# Edits to a minibinder against a DUF4440 domain-containing protein

The target was a DUF4440 domain-containing protein from Flavobacteriaceae.

Target sequence: MRTTNSIYSILILSVLLVFSCKNESNQLTENPVWEKFKNGIENEDLTYLLNNSLDSIYCTDCILDVDNELHSKQLIFEKHRKNLYSSELLKGKTYSTHETDSIIRISYSFEKLSGNEASSIIYMFNRIENKYLFTGMITTP

Starting binder sequence: GLSEEDIAAIEADRQAAHEALEIYFDLYDRAVDGEDVSEEEVLEAKRVYKEKLKIYRRHKKEREEAAAAQ

All structures and outcomes described here were computed, and remain predictions unverified by measurement.

1. Binding after D29Q and R57T was predicted to deteriorate sharply, leaving the starting design as the current lead. On binder helix 1, D29 had formed a salt bridge with target R105, hydrogen-bonded to H98 and rested against I103. On helix 2, R57 had bonded to the backbone of target T139. The variant could not be placed reliably. Losing the charge opposite R105 was a plausible cause, although the edits were not separated.

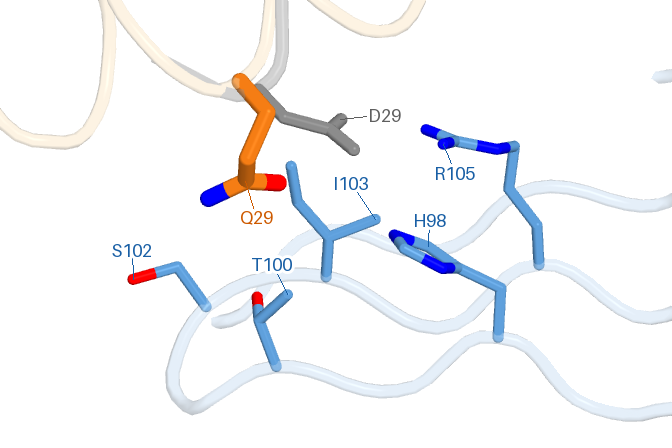
D29Q overlaid on the earlier pose near target H98, I103 and R105, with the old side chain gray, the new one orange and target residues blue. The close-ups each come from a single predicted structure, whose polar contacts are dashed; a bond that most other predictions lack is treated as absent in the text.

2. The reading for E11D with F25Y was a large loss in predicted affinity. Binder E11 had only grazed target E117, whereas F25 had lain against target R105, I122 and M124. No dependable binding arrangement emerged. An added hydroxyl may have been costly to bury in this largely nonpolar patch.

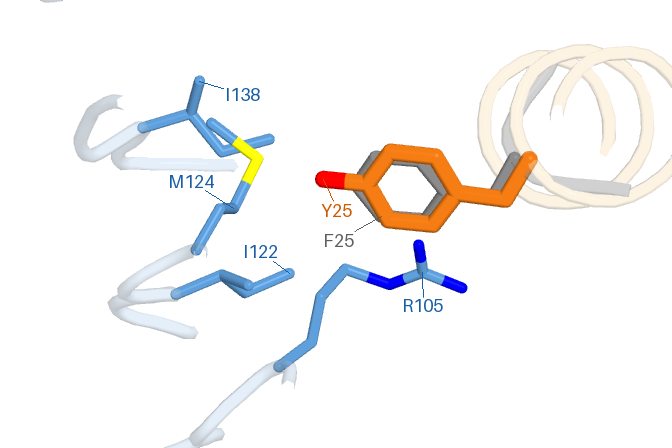
F25Y overlaid on the earlier pose, with target R105, I122, M124 and I138.

3. E11D with L53F was expected to weaken binding greatly. Binder D11 made no lasting contact, while F53 reached target T140 as well as P141, the leucine's partner. The binder moved: its I7 and F25 gained target N116 and I138 respectively, but its L21 left I138 and R57 lost its backbone bond. The bulkier ring may have forced a poorer fit.

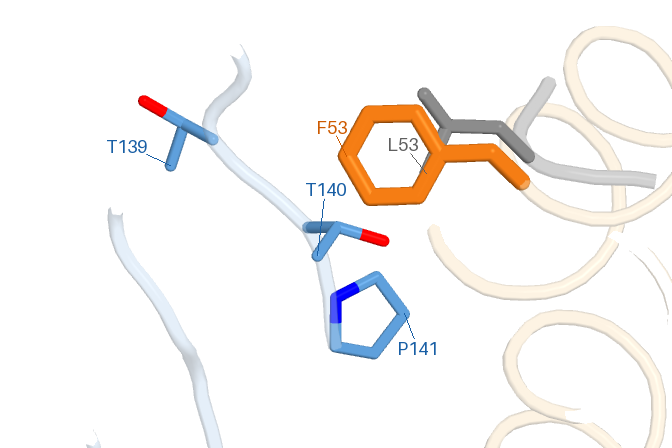
L53F with target T139, T140 and P141.

4. After F25M and Y49F, modelled binding deteriorated greatly, and the binder's placement became uncertain. One edit replaced the rigid ring against target R105, I122 and M124 with a flexible chain. The other removed the hydroxyl from a tyrosine that had hydrogen-bonded to target T140. Either could have been responsible.

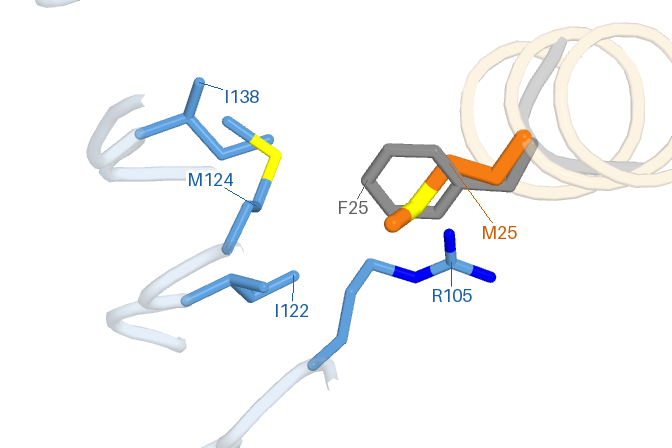
F25M overlaid on the earlier pose, with target R105, I122, M124 and I138.

5. For E11K with K50M, the prediction was a large loss in affinity, with no reliable complex. Methionine could not maintain the salt bridge from binder K50 to target E69. This seemed the likelier cause, since binder E11 had scarcely met the target, but an effect of its charge reversal could not be excluded.

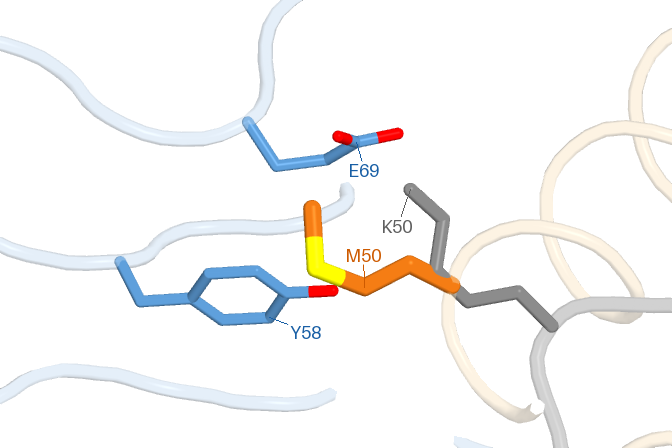
K50M with target Y58 and E69.

6. I23T was expected to leave binding essentially unchanged, and was not retained. Neither side chain at this helix 1 position engaged the target steadily. The bond from binder R57 to the backbone of target T139 disappeared, suggesting that it was dispensable.

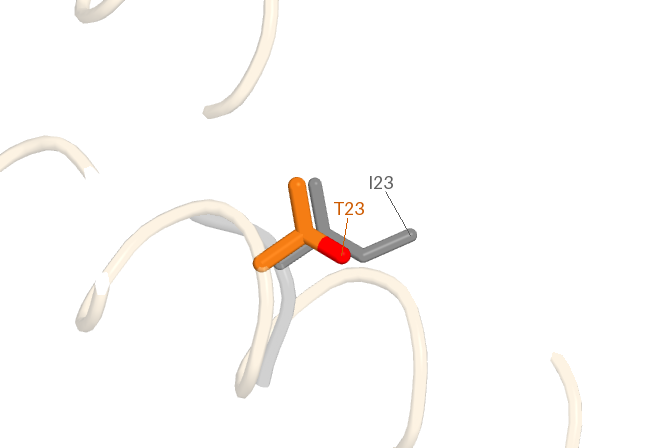
I23T, with no target residue near enough to draw.

7. Binding after Y28Q and D29M was predicted to deteriorate severely, and no trustworthy placement was found. Binder Y28 had leaned on target I103 and hydrogen-bonded to N126, while D29 had engaged target H98, I103 and R105. Removing both the ring and the carboxylate probably undermined this end of the interface.

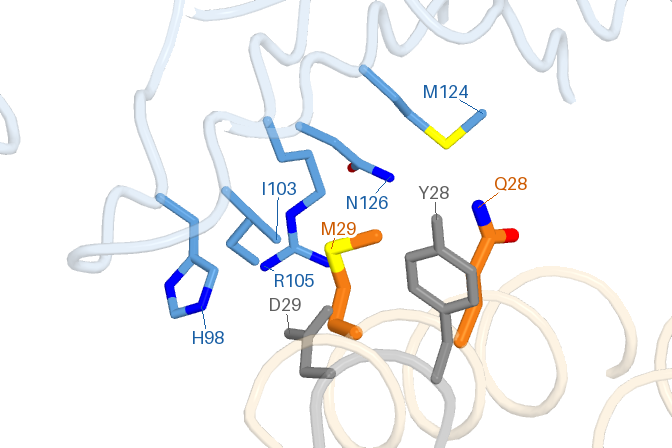
D29M and Y28Q with target H98, I103, R105 and N126.

8. The assessment of E11Q with D29L was a large loss in computed affinity, again without a credible complex. Leucine resembles aspartate in shape but cannot form its polar bonds with target H98 and R105. Together with the glutamine and methionine variants, this pointed to a need for charge at binder position 29, although each had carried a second edit.

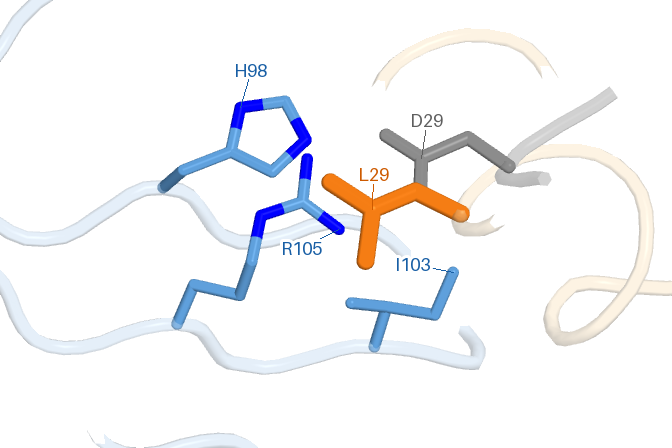
D29L overlaid on the earlier pose, with target H98, I103 and R105.

9. K46L with Y49W was expected to strengthen binding, and this design became the current lead. On helix 2, L46 lay against target Y58, as the lysine had. Binder W49 exchanged the tyrosine's hydrogen bond to target T140 for packing against T60 and I138. As the binder resettled, its F25 reached target I138, its Y28 packed against target N126, and its R57 lost the backbone bond. Greater burial of nonpolar surface by the broad indole was a reasonable explanation, but neither edit was tested alone.

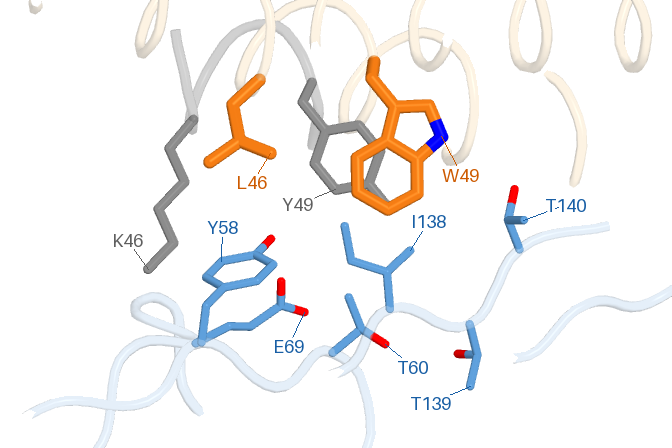
Y49W and K46L with target Y58, T60, I138 and T140.

10. After Y28F and W49F, predicted binding fell far below that of the current lead. Binder F28 kept target I103 but lost both packing and hydrogen bonding with N126, and F49 kept target I138 but lost T60. In the shifted complex, binder L53 moved from target P141 to T60, and R57 formed a salt bridge with target D61. These contacts apparently could not replace those of the hydroxyl and the larger ring.

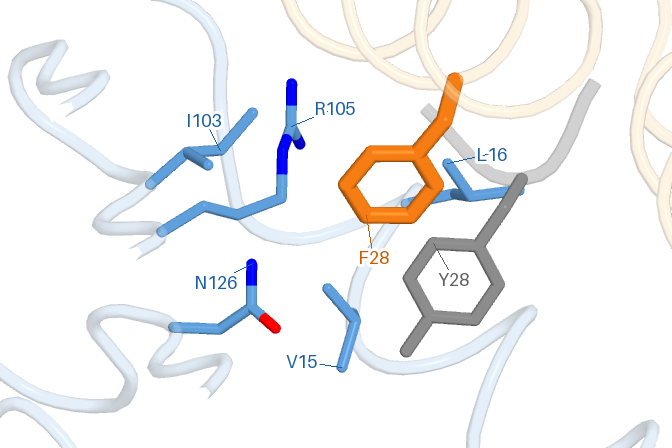
Y28F with target I103, R105 and N126.

11. For A31E, the model indicated no real difference in affinity, and the current lead stood. Binder A31 had only brushed target L11, and the glutamate found no steady partner, so little was exchanged at the interface.

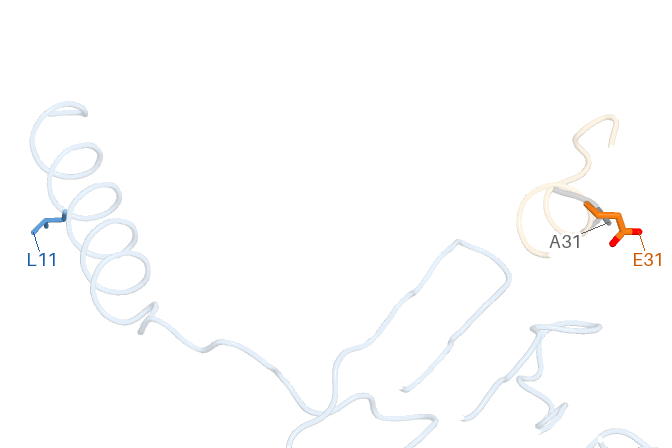
A31E with target L11.

12. Y56E was expected to weaken binding, and was set aside. Both side chains at this helix 2 position touched target P141, but the binder shifted, bringing its I7 and R14 to target N116, and R14 also to A118. Aromatic rings pack well against proline, so glutamate was probably a poorer partner, and nearby target E117 may have repelled it.

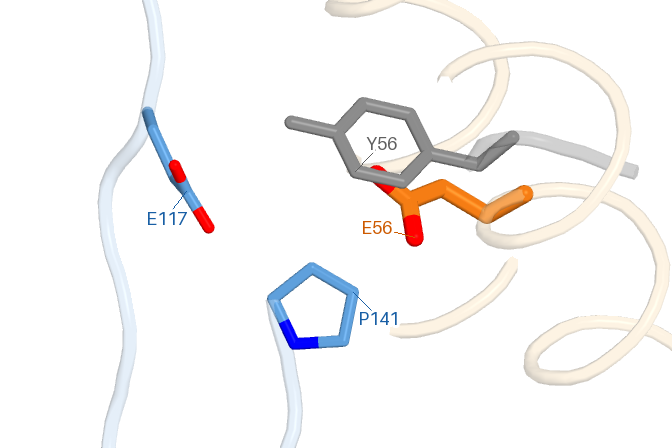
Y56E with target E117 and P141.

13. Binding after E35G was predicted to improve, and the edit joined K46L and Y49W in the current lead. Position 35, in the loop between the binder's helices, made no steady target contact before or after. The binder nevertheless shifted, and its D33 gained hydrogen bonds to target T100 and the backbone of S102. Glycine's backbone freedom may have let the end of helix 1 settle against this target loop.

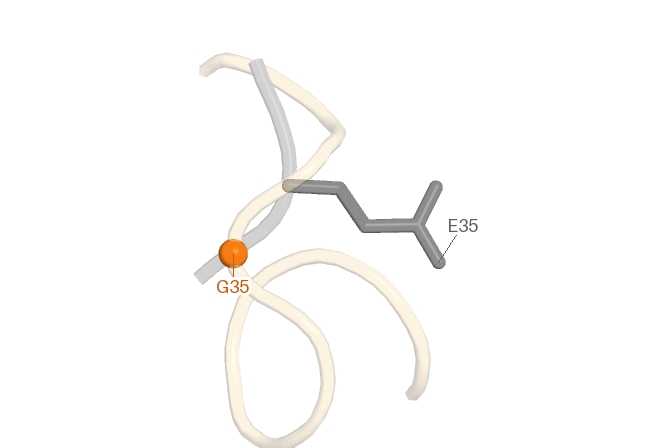
E35G, with no target residue near enough to draw.

14. The reading for E19Q with R47G was no appreciable change in predicted affinity, and neither edit was kept. These positions, on helices 1 and 2 respectively, lacked stable target contacts in both designs.

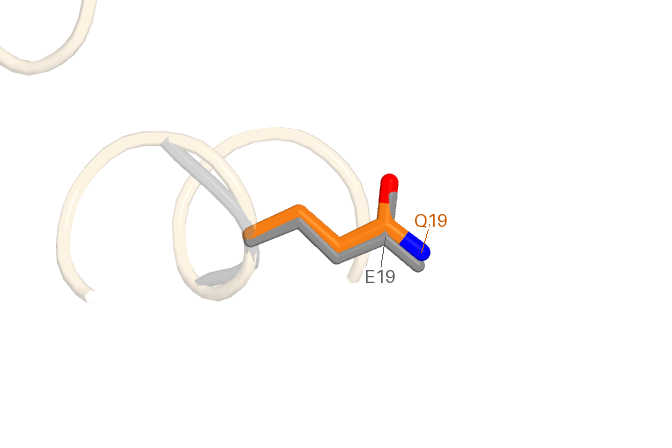
E19Q, with no target residue within drawing range.

15. R57K with E64L was expected to leave binding about the same, so the current lead remained. Binder R57 had already lost its bond to the target, and neither helix 2 position held a lasting contact before or after editing.

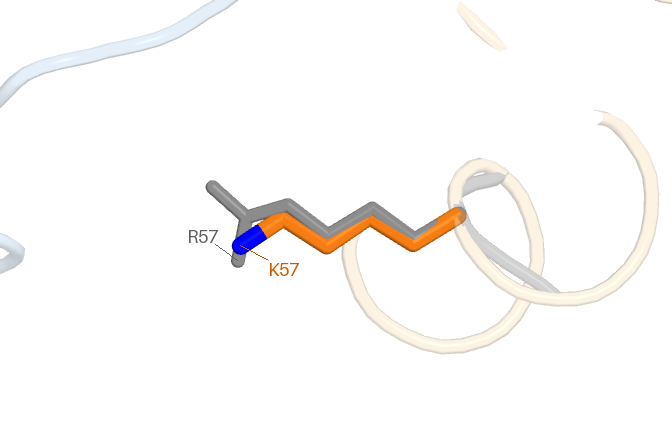
R57K, with the old binder overlaid on the new pose and no target residue close enough to show.

16. After R47G alone, modelled binding remained comparable, and the edit was not adopted. Neither residue had a steady target partner. Glycine often destabilises helices, but no such cost was apparent in the binding prediction.

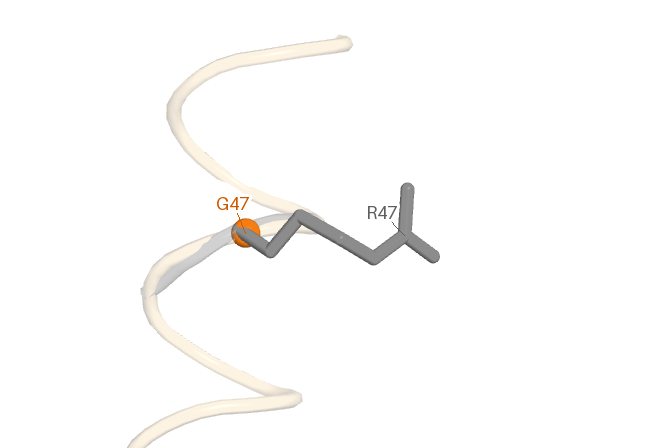
R47G, with the old binder overlaid on the new pose and no target residue within drawing range.

17. For Y28S with L43K, the prediction was a loss in affinity, and the current lead was kept. Binder position 43 had no persistent target contact in either form. Serine at position 28 scarcely reached target I103 and lost N126 altogether, making removal of the tyrosine the more probable cause.

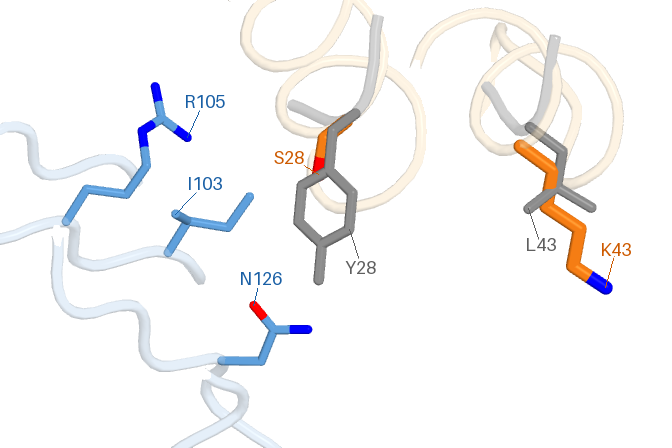
Y28S and L43K with target I103, R105 and N126.

The best design overall was design 13, which carried E35G, K46L and Y49W. It had a confidently modelled interface and was predicted to bind better than the starting design.

Final binder sequence: GLSEEDIAAIEADRQAAHEALEIYFDLYDRAVDGGDVSEEEVLEALRVWKEKLKIYRRHKKEREEAAAAQ

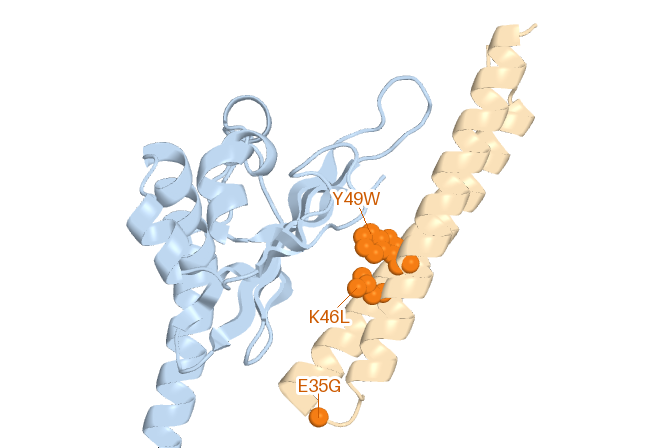
The final complex, with the target pale blue, the binder pale orange and side chains that differ from the start as orange spheres.

The predictions favored a binder that covered the target's strands with nonpolar side chains and placed polar partners around them. On helix 1, L21 and F25 covered the patch around target I122, M124 and I138, while V32 met target I103. Position 28 was best served by tyrosine, which both packed on target I103 and bonded to N126. Aspartates suited position 29, opposite target H98 and R105, and position 33, opposite target T100 and S102. Glycine at loop position 35 appeared to assist the latter contacts.

On helix 2, the favored combination was leucine at 46 with tryptophan at 49, the indole lying against target T60 and I138. Binder L53 and Y56, together with R14 from helix 1, packed around target P141, while K50 and K60 supplied positive charges for target E69 and E117.

The predictions argued against glutamate at binder position 56. With less certainty, because the edits came in pairs, they also disfavored replacing F25 or Y28, neutralising D29 or K50, and placing phenylalanine at 49 or 53. Edits at binder positions 19, 23, 31, 47 and 64, which had little or no target contact, offered no predicted advantage.